Designing a minibinder for a Weeksellaceae DUF695 protein

The target is a DUF695 domain-containing protein from Weeksellaceae, possibly one domain of a longer chain. Its binding site combines a beta strand with a neighbouring helix, and the binder has 68 residues. Nothing here is measured experimentally: all structures and binding effects are computational predictions.

Target sequence: MEVKVEFERKILNVDNYPFELLINTDLINDPTKINFNWCWYVELQKFDDDENDHLNLQRLMVEIIQKIIKITDIKITGITLYKNLYEIIFYAKEEDTQKIGGEFAEMPYELEDRENRFIKYHAKRDNDWNNVKLYFDAFTKN

Starting binder: KRREKVEIIIIFFEDEDTGDKYIIVIINGIVIVEDDDDVDIYILRTIIFYKNGRLVGVIVEFEYRRRR

Predicted starting complex, target first:
């Protein structure tokens, strides 16, 4: 099985700190948005002084993503970094909410996360994809 | 003119003989620089190998392409 996701990358300045955006711009006009009406967030801690930080964070993000895509169909809309907080943002179907929630409930006990980077997850209904509109606008507005 | 992209490819594979489960993650950091005569493409590729949930390898490669 192969999963491929491509992001456009941009860095914004928010309150004099860099705000890094990785946004799947192919999804801006995705006609299936109405079927993926739950916005999920996963928050991970980045550490500035860890020489292995980028690899450890990448491995953890992949492990999280892999666990979800094995059980459900999702739309990974973006990854953001601001003030050492990574946020993975994906949309899922309403009927998959309990399944995804169950998977996240087990993740603290299953993830290889010796540095305790996994902070939290949460989800909310978003029929119009309003929670990522500003991110999409960063790539569609001149 | 500069554009930056990140591509992530995840490949799930099982060895039928041993039952071992592999995950290959390819992360391409891509910088595209376009000027009047040239399109320069710089790729930093990280390939991560997992076997049965354990990290078993990491390869980092650099690729440069011109005019494509």
């Amino acid at each position: 099985m192969e999963v491929k996701v491509e992001f456009e990358r941009k860095i914004l300045n928010v309150d004099n700190y860099p705000f890094e955006l990785l946004i799947n711009t192919d999804l801006i006009n995705d006609p299936t948005k109405i079927n993926f009406n739950w916005c999920w967030y996963v928050e991970l801690q980045k550490f500035d002084d860890d020489e292995n930080d980028h690899l450890n964070l990448q491995r953890l993000m992949v492990e999280i993503i892999q666990k979800i895509i094995k059980i459900t169909d999702i739309k990974i809309t973006g990854i953001t970094l601001y003030k050492n907080l990574y946020e993975i943002i994906f949309y899922a179907k309403e009927e998959d909410t309990q399944k995804i929630g169950g998977e996240f409930a087990e993740m603290p006990y299953e993830l290889e996360d010796r540095e305790n980077r996994f902070i939290k997850y949460h989800a909310k209904r978003d029929n119009d994809w309003n929670n990522v509109k500003l991110y999409f606008d960063a790539f569609t507005k001149n | 003119k500069r554009r930056e992209k990140v591509e992530i490819i995840i490949i799930f594979f099982e060895d039928e003989d041993t039952g071992d489960k592999y995950i290959i993650v390819i992360i391409n950091g891509i910088v595209i620089v376009e000027d009047d005569d040239d399109v320069d493409i710089y790729i930093l590729r990280t390939i991560i190998f997992y076997k049965n949930g354990r990290l078993v390898g990491v390869i980092v490669e650099f690729e440069y392409r011109r005019r494509r």

The binder's first strand pairs with target strand M1 to R9 through backbone hydrogen bonds, while its sheet faces the target helix spanning Q58 to K70. Every mutation is in the binder, and each step is made on, and compared with, the best design so far.

1. Problem: How does E7K+F12L+I48R alter predicted recognition of the target? Solution: Recognition worsens greatly, and no reliable pose emerges. On the binder's first strand, E7 loses the charge that pairs with target K4, and F12 loses the ring lying against target M1, Q66 and I69. Third-strand I48 only grazes target Q58 beforehand. The causes cannot be separated.

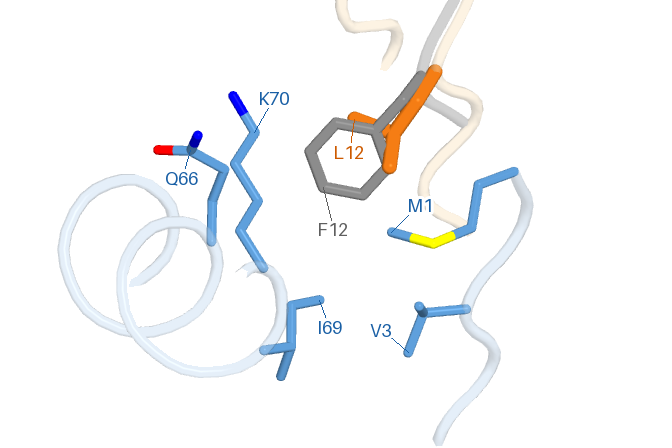
F12L, laid onto the earlier design's pose, near target M1, Q66 and I69, with the old side chain gray, the new one orange and target residues blue. In every panel, a dashed line is a polar contact in that particular model; a bond that most other predictions lack is treated as absent in the text.

2. Problem: Is E4Q+I9Y+Y50Q a good or bad idea for binding? Solution: A bad idea; predicted binding drops, and the pose is uncertain. Glutamine cannot keep binder E4's salt bridge with target R9. Binder I9, against target E2 and K4, and third-strand Y50, against target R59, may also matter.

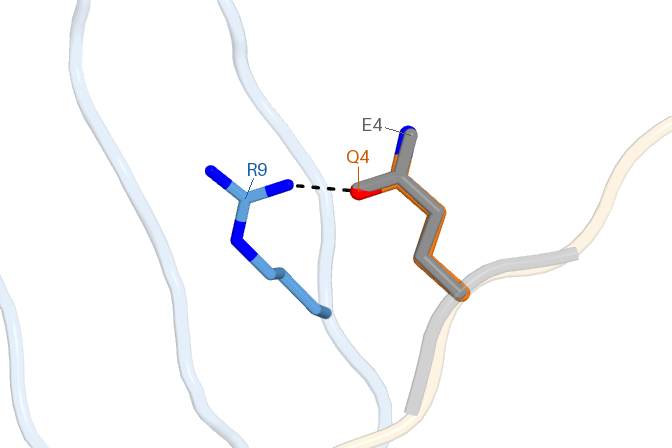
E4Q beside target R9.

3. Problem: Is E4R+Y50N deleterious to binding? Solution: Yes, severely so in the prediction, again without a trustworthy pose. Arginine at binder position 4 would probably repel target R9, and asparagine offers target R59 less surface than tyrosine does.

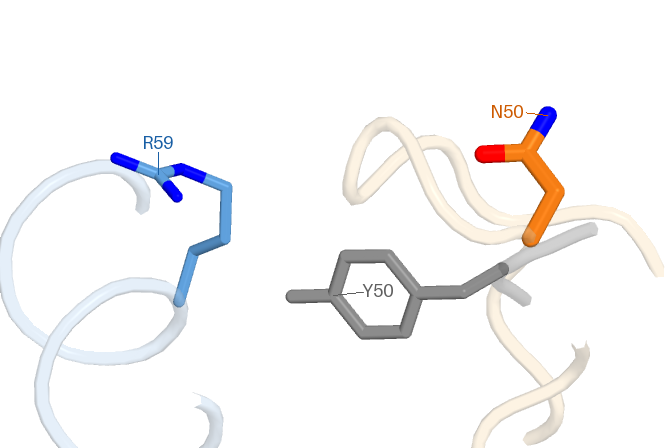
Y50N, laid onto the earlier design's pose, near target R59.

4. Problem: What is the binding consequence of I10F? Solution: Enhanced predicted binding, so I10F is kept. Both residues pair their backbone with target V3. Isoleucine rests on target V62, whereas phenylalanine reaches target V3, I65, Q66 and I69. The larger ring probably fills a mostly hydrophobic space between strand and helix, outweighing the lost salt bridge from binder R3 to target E8.

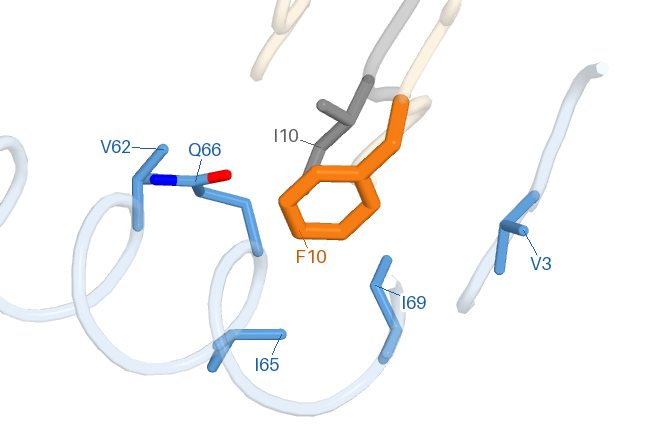
I10F among target V3, V62, I65, Q66 and I69.

5. Problem: Suppose K1R+F10I+I11Q were present. Would the binder be poorer? Solution: Yes, it is predicted to be poorer. Binder Q11 gains a hydrogen bond to target E2, and loop position 1 stays clear of the target. Binder I10, however, packs only against target Q66, so undoing the previous gain is the likely cost.

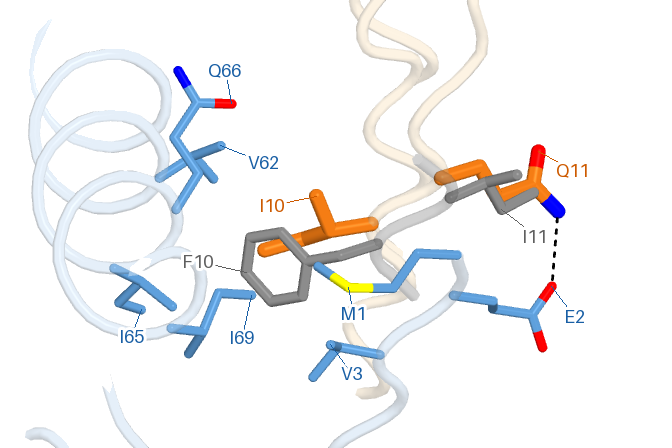
F10I and I11Q near target E2, V3, I65, Q66 and I69.

6. Problem: Is I23Y+Y50L tolerated without loss of affinity? Solution: No, much predicted affinity is lost. Y23, on the binder's second strand, adds hydrogen bonds to target Q66 and K70, and binder L50 meets target R59. But binder F12 loses target K70, and binder I27 loses target V62. The new polar contacts may come at the expense of existing packing.

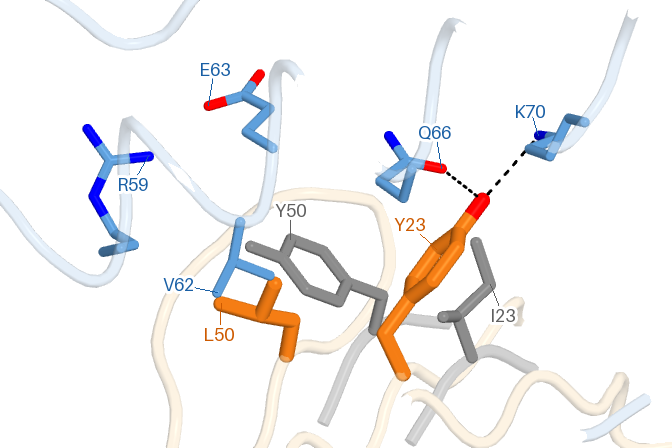
I23Y and Y50L near target R59, Q66 and K70.

7. Problem: How does K21P+G29D alter predicted recognition? Solution: Recognition improves, and both mutations are carried forward. On the binder's second strand, position 21 has no lasting target contact before or after, and D29 merely brushes target Q58. Binder Y50 now packs against target E63 and hydrogen-bonds to it, suggesting an indirect benefit that cannot be assigned to either mutation.

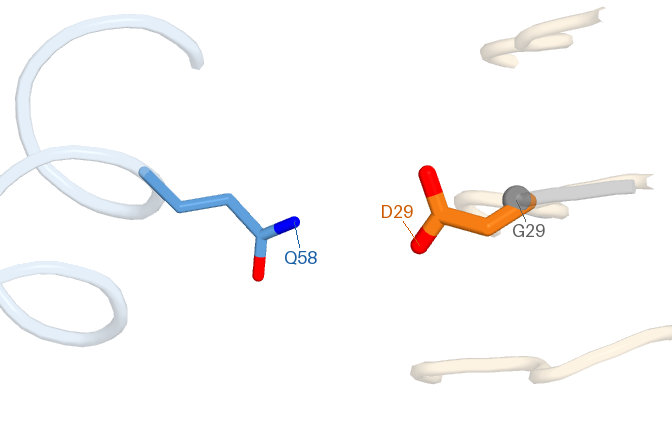
G29D beside target Q58.

8. Problem: Is F12Y a good or bad idea for binding? Solution: A bad idea; predicted binding falls sharply. Tyrosine keeps the backbone pairing with target M1 and the packing on M1 and I69, but loses target Q66 and K70. The added hydroxyl, the only change, probably prevents the ring from settling against the helix.

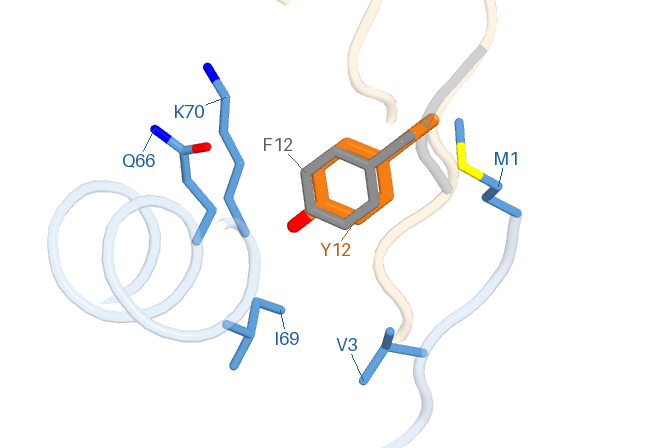
F12Y near target M1, Q66, I69 and K70.

9. Problem: Is V25I deleterious to binding? Solution: No, it is predicted to be about neutral, and V25 stays. Both second-strand side chains rest on target V62, so this hydrophobic contact seems to accept an extra carbon without profiting from it.

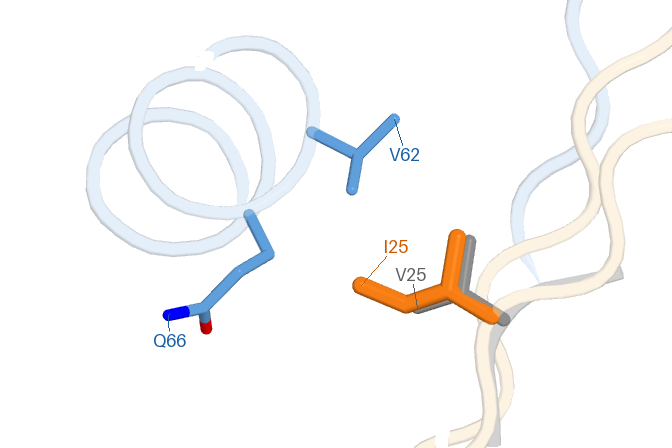
V25I near target V62 and Q66.

10. Problem: What is the binding consequence of I11K+F13L+I47T? Solution: Reduced predicted binding. Binder K11 packs against target E2, which isoleucine hardly reaches, while binder positions 13 and 47 make no steady target contact. Elsewhere, binder D29 gains a salt bridge with target R9, and binder Y50 loses its hydrogen bond to target E63. These contacts leave the cause unclear.

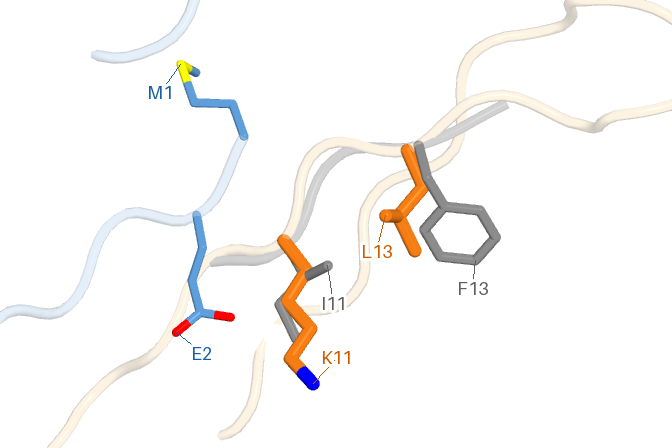
I11K and F13L, with target M1 and E2.

11. Problem: Suppose K5Y+F10L+I27R were present. Would the binder be poorer? Solution: Yes, far poorer by prediction. Binder Y5 cannot keep lysine's salt bridge with target E8. Binder L10 touches target V62 instead of I65, Q66 and I69, and second-strand R27 gives up isoleucine's packing on target Q58 and V62. Any of these losses could contribute.

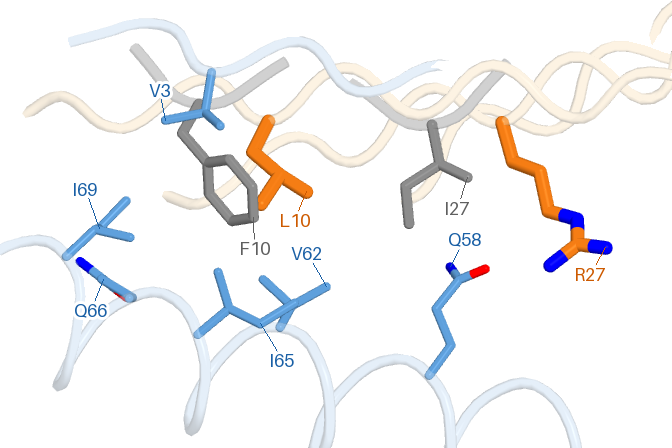
F10L and I27R near target Q58, V62, I65, Q66 and I69.

12. Problem: Is K5M+F10Y tolerated without loss of affinity? Solution: No, predicted affinity drops steeply. Binder Y10 keeps the ring's helix contacts and even hydrogen-bonds to the backbone of target V62, while binder M5 trades the salt bridge with target E8 for packing on target E6. The lost charge, a hydroxyl in hydrophobic surroundings, or both may be responsible.

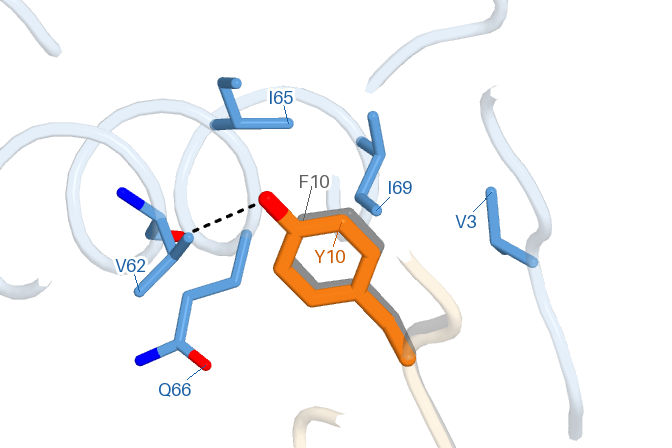
F10Y among target V3, V62, I65, Q66 and I69.

13. Problem: How does I11K+F13L+I23V alter predicted recognition? Solution: Recognition improves, and all three are kept. Binder K11 again lies against the oppositely charged target E2, L13 stays off the target, and the smaller V23 draws back from target Q66. Since step 10 shares two of these mutations, the difference suggests that I47T hurts, I23V helps, or both.

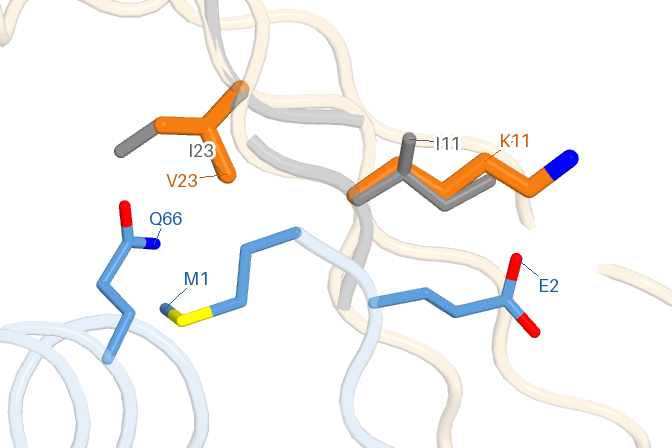
I11K and I23V near target M1, E2 and Q66.

14. Problem: Is K5R+E7H+K11N a good or bad idea for binding? Solution: A bad idea; predicted binding drops. Binder position 5 switches its salt bridge from target E6 to E8, binder H7 loses the one with target K4, and binder N11 scarcely reaches target E2. Poorer charge matching along the paired strands is a plausible cause.

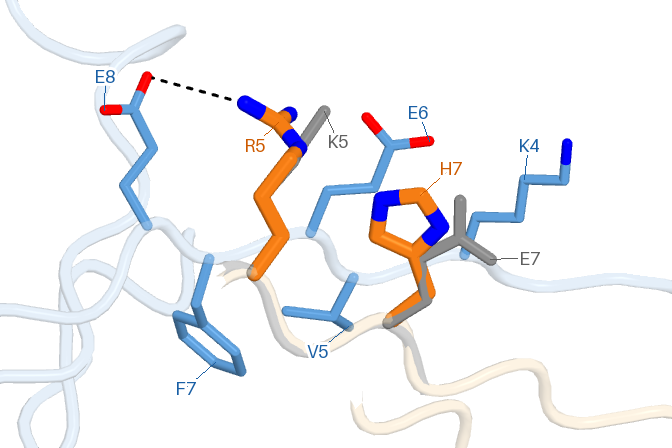
K5R and E7H opposite target K4, E6 and E8.

15. Problem: Is I8L deleterious to binding? Solution: No, it is predicted to be roughly neutral, and I8 stays. Leucine preserves the backbone pairing with target V5 and the packing on target F7, so either hydrophobic shape appears to serve.

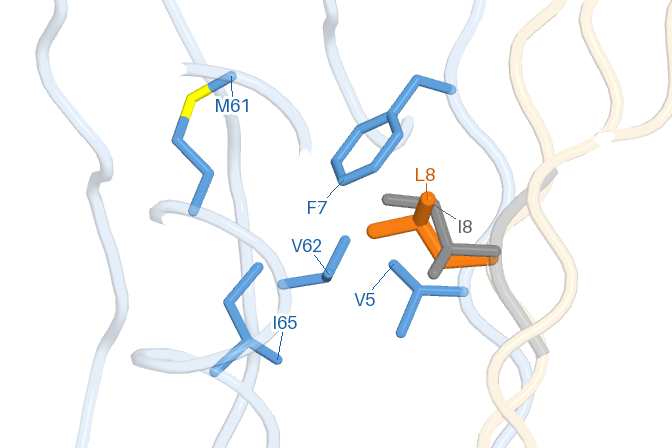
I8L near target V5 and F7.

16. Problem: What is the binding consequence of E4D+I9F+Y50F? Solution: Reduced predicted binding. The shorter binder D4 still touches target R9 but loses the salt bridge. Binder F9 keeps target K4 but not E2, and binder F50 lacks the hydroxyl that bonds to target E63. The two lost polar interactions are likely contributors.

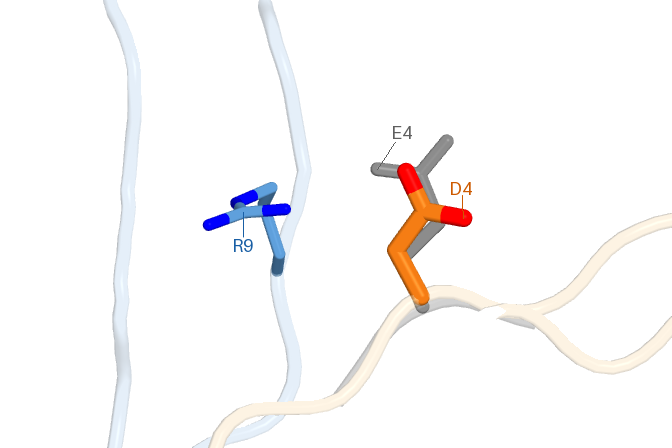
E4D beside target R9.

17. Problem: Suppose E7I+F12Q were present. Would the binder be poorer? Solution: Yes, it is expected to be much poorer. Binder I7 still lies against target K4 and E6 but forms no salt bridge. Binder Q12 holds target M1 yet loses Q66, I69 and K70. That retreat from the helix echoes F12Y, though E7I may share the blame.

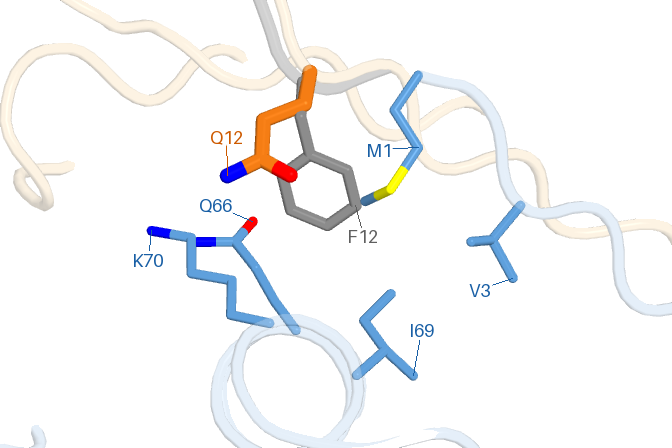
F12Q near target M1, Q66, I69 and K70.

18. Problem: Is F10I+V23A tolerated without loss of affinity? Solution: No, predicted affinity falls. Binder I10 retains target Q66 and I69 but loses side-chain contact with target V3, V62 and I65. Binder position 23 only skims target Q66 either way, making the missing ring the likelier cause.

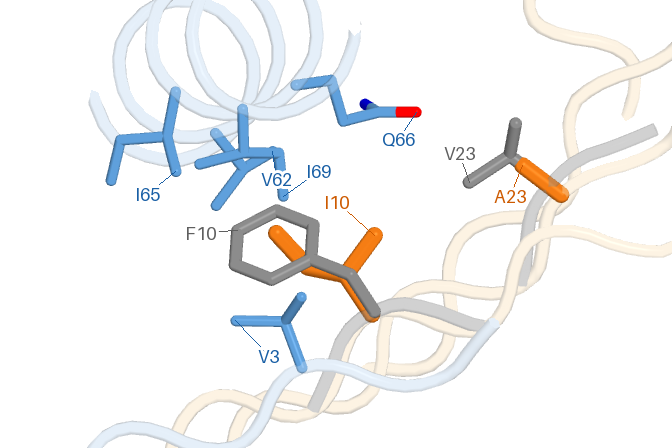
F10I and V23A near target V3, V62, I65, Q66 and I69.

19. Problem: How does I27K+Y50L alter predicted recognition? Solution: Recognition worsens. Binder K27 gains a hydrogen bond to target Q58 but leaves target V62, and binder L50 touches target Q66 instead of bonding to E63. The new contacts apparently fail to repay the losses.

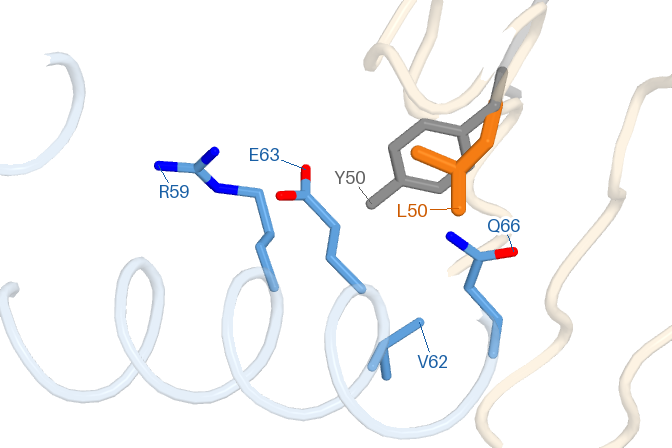
Y50L near target E63 and Q66.

The best design overall comes from step 13 and carries I10F+I11K+F13L+K21P+I23V+G29D. It is predicted to bind far better than the start, with a confidently modelled interface.

Final binder: KRREKVEIIFKFLEDEDTGDPYVIVIINDIVIVEDDDDVDIYILRTIIFYKNGRLVGVIVEFEYRRRR

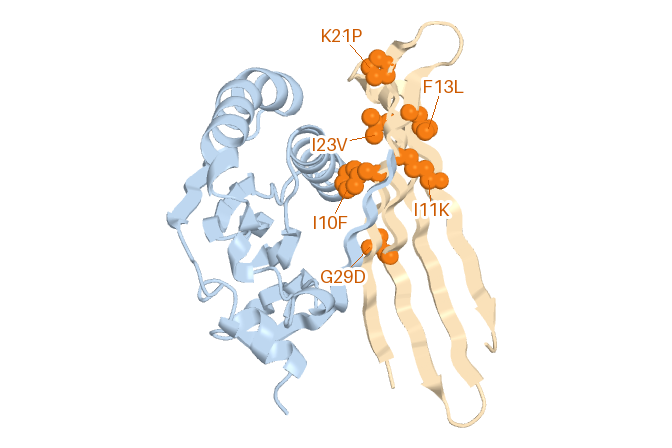
The final complex, with the target pale blue, the binder pale orange and side chains that differ from the start as orange spheres.

The predictions favor a binder strand whose positions 4, 6, 8, 10 and 12 pair with the backbone of target R9, F7, V5, V3 and M1. The clearest preferences are phenylalanine at binder position 10, between the target's strand and helix, and at 12, against target M1, Q66, I69 and K70. Every tested replacement of either ring, whether smaller or more polar, belongs to a design with weaker predicted binding.

Aliphatic side chains suit binder positions 6 and 8, against target F7, and 25 and 27, against target V62. The predictions also favor matched charges, with binder E4 facing target R9, K5 facing E6 or E8, E7 facing K4 and K11 facing E2, along with binder Y50 bonded to target E63, although these are tested only in combinations. They disfavor removing or reversing those charges, and trading hydrophobic packing on the helix for extra hydrogen bonds.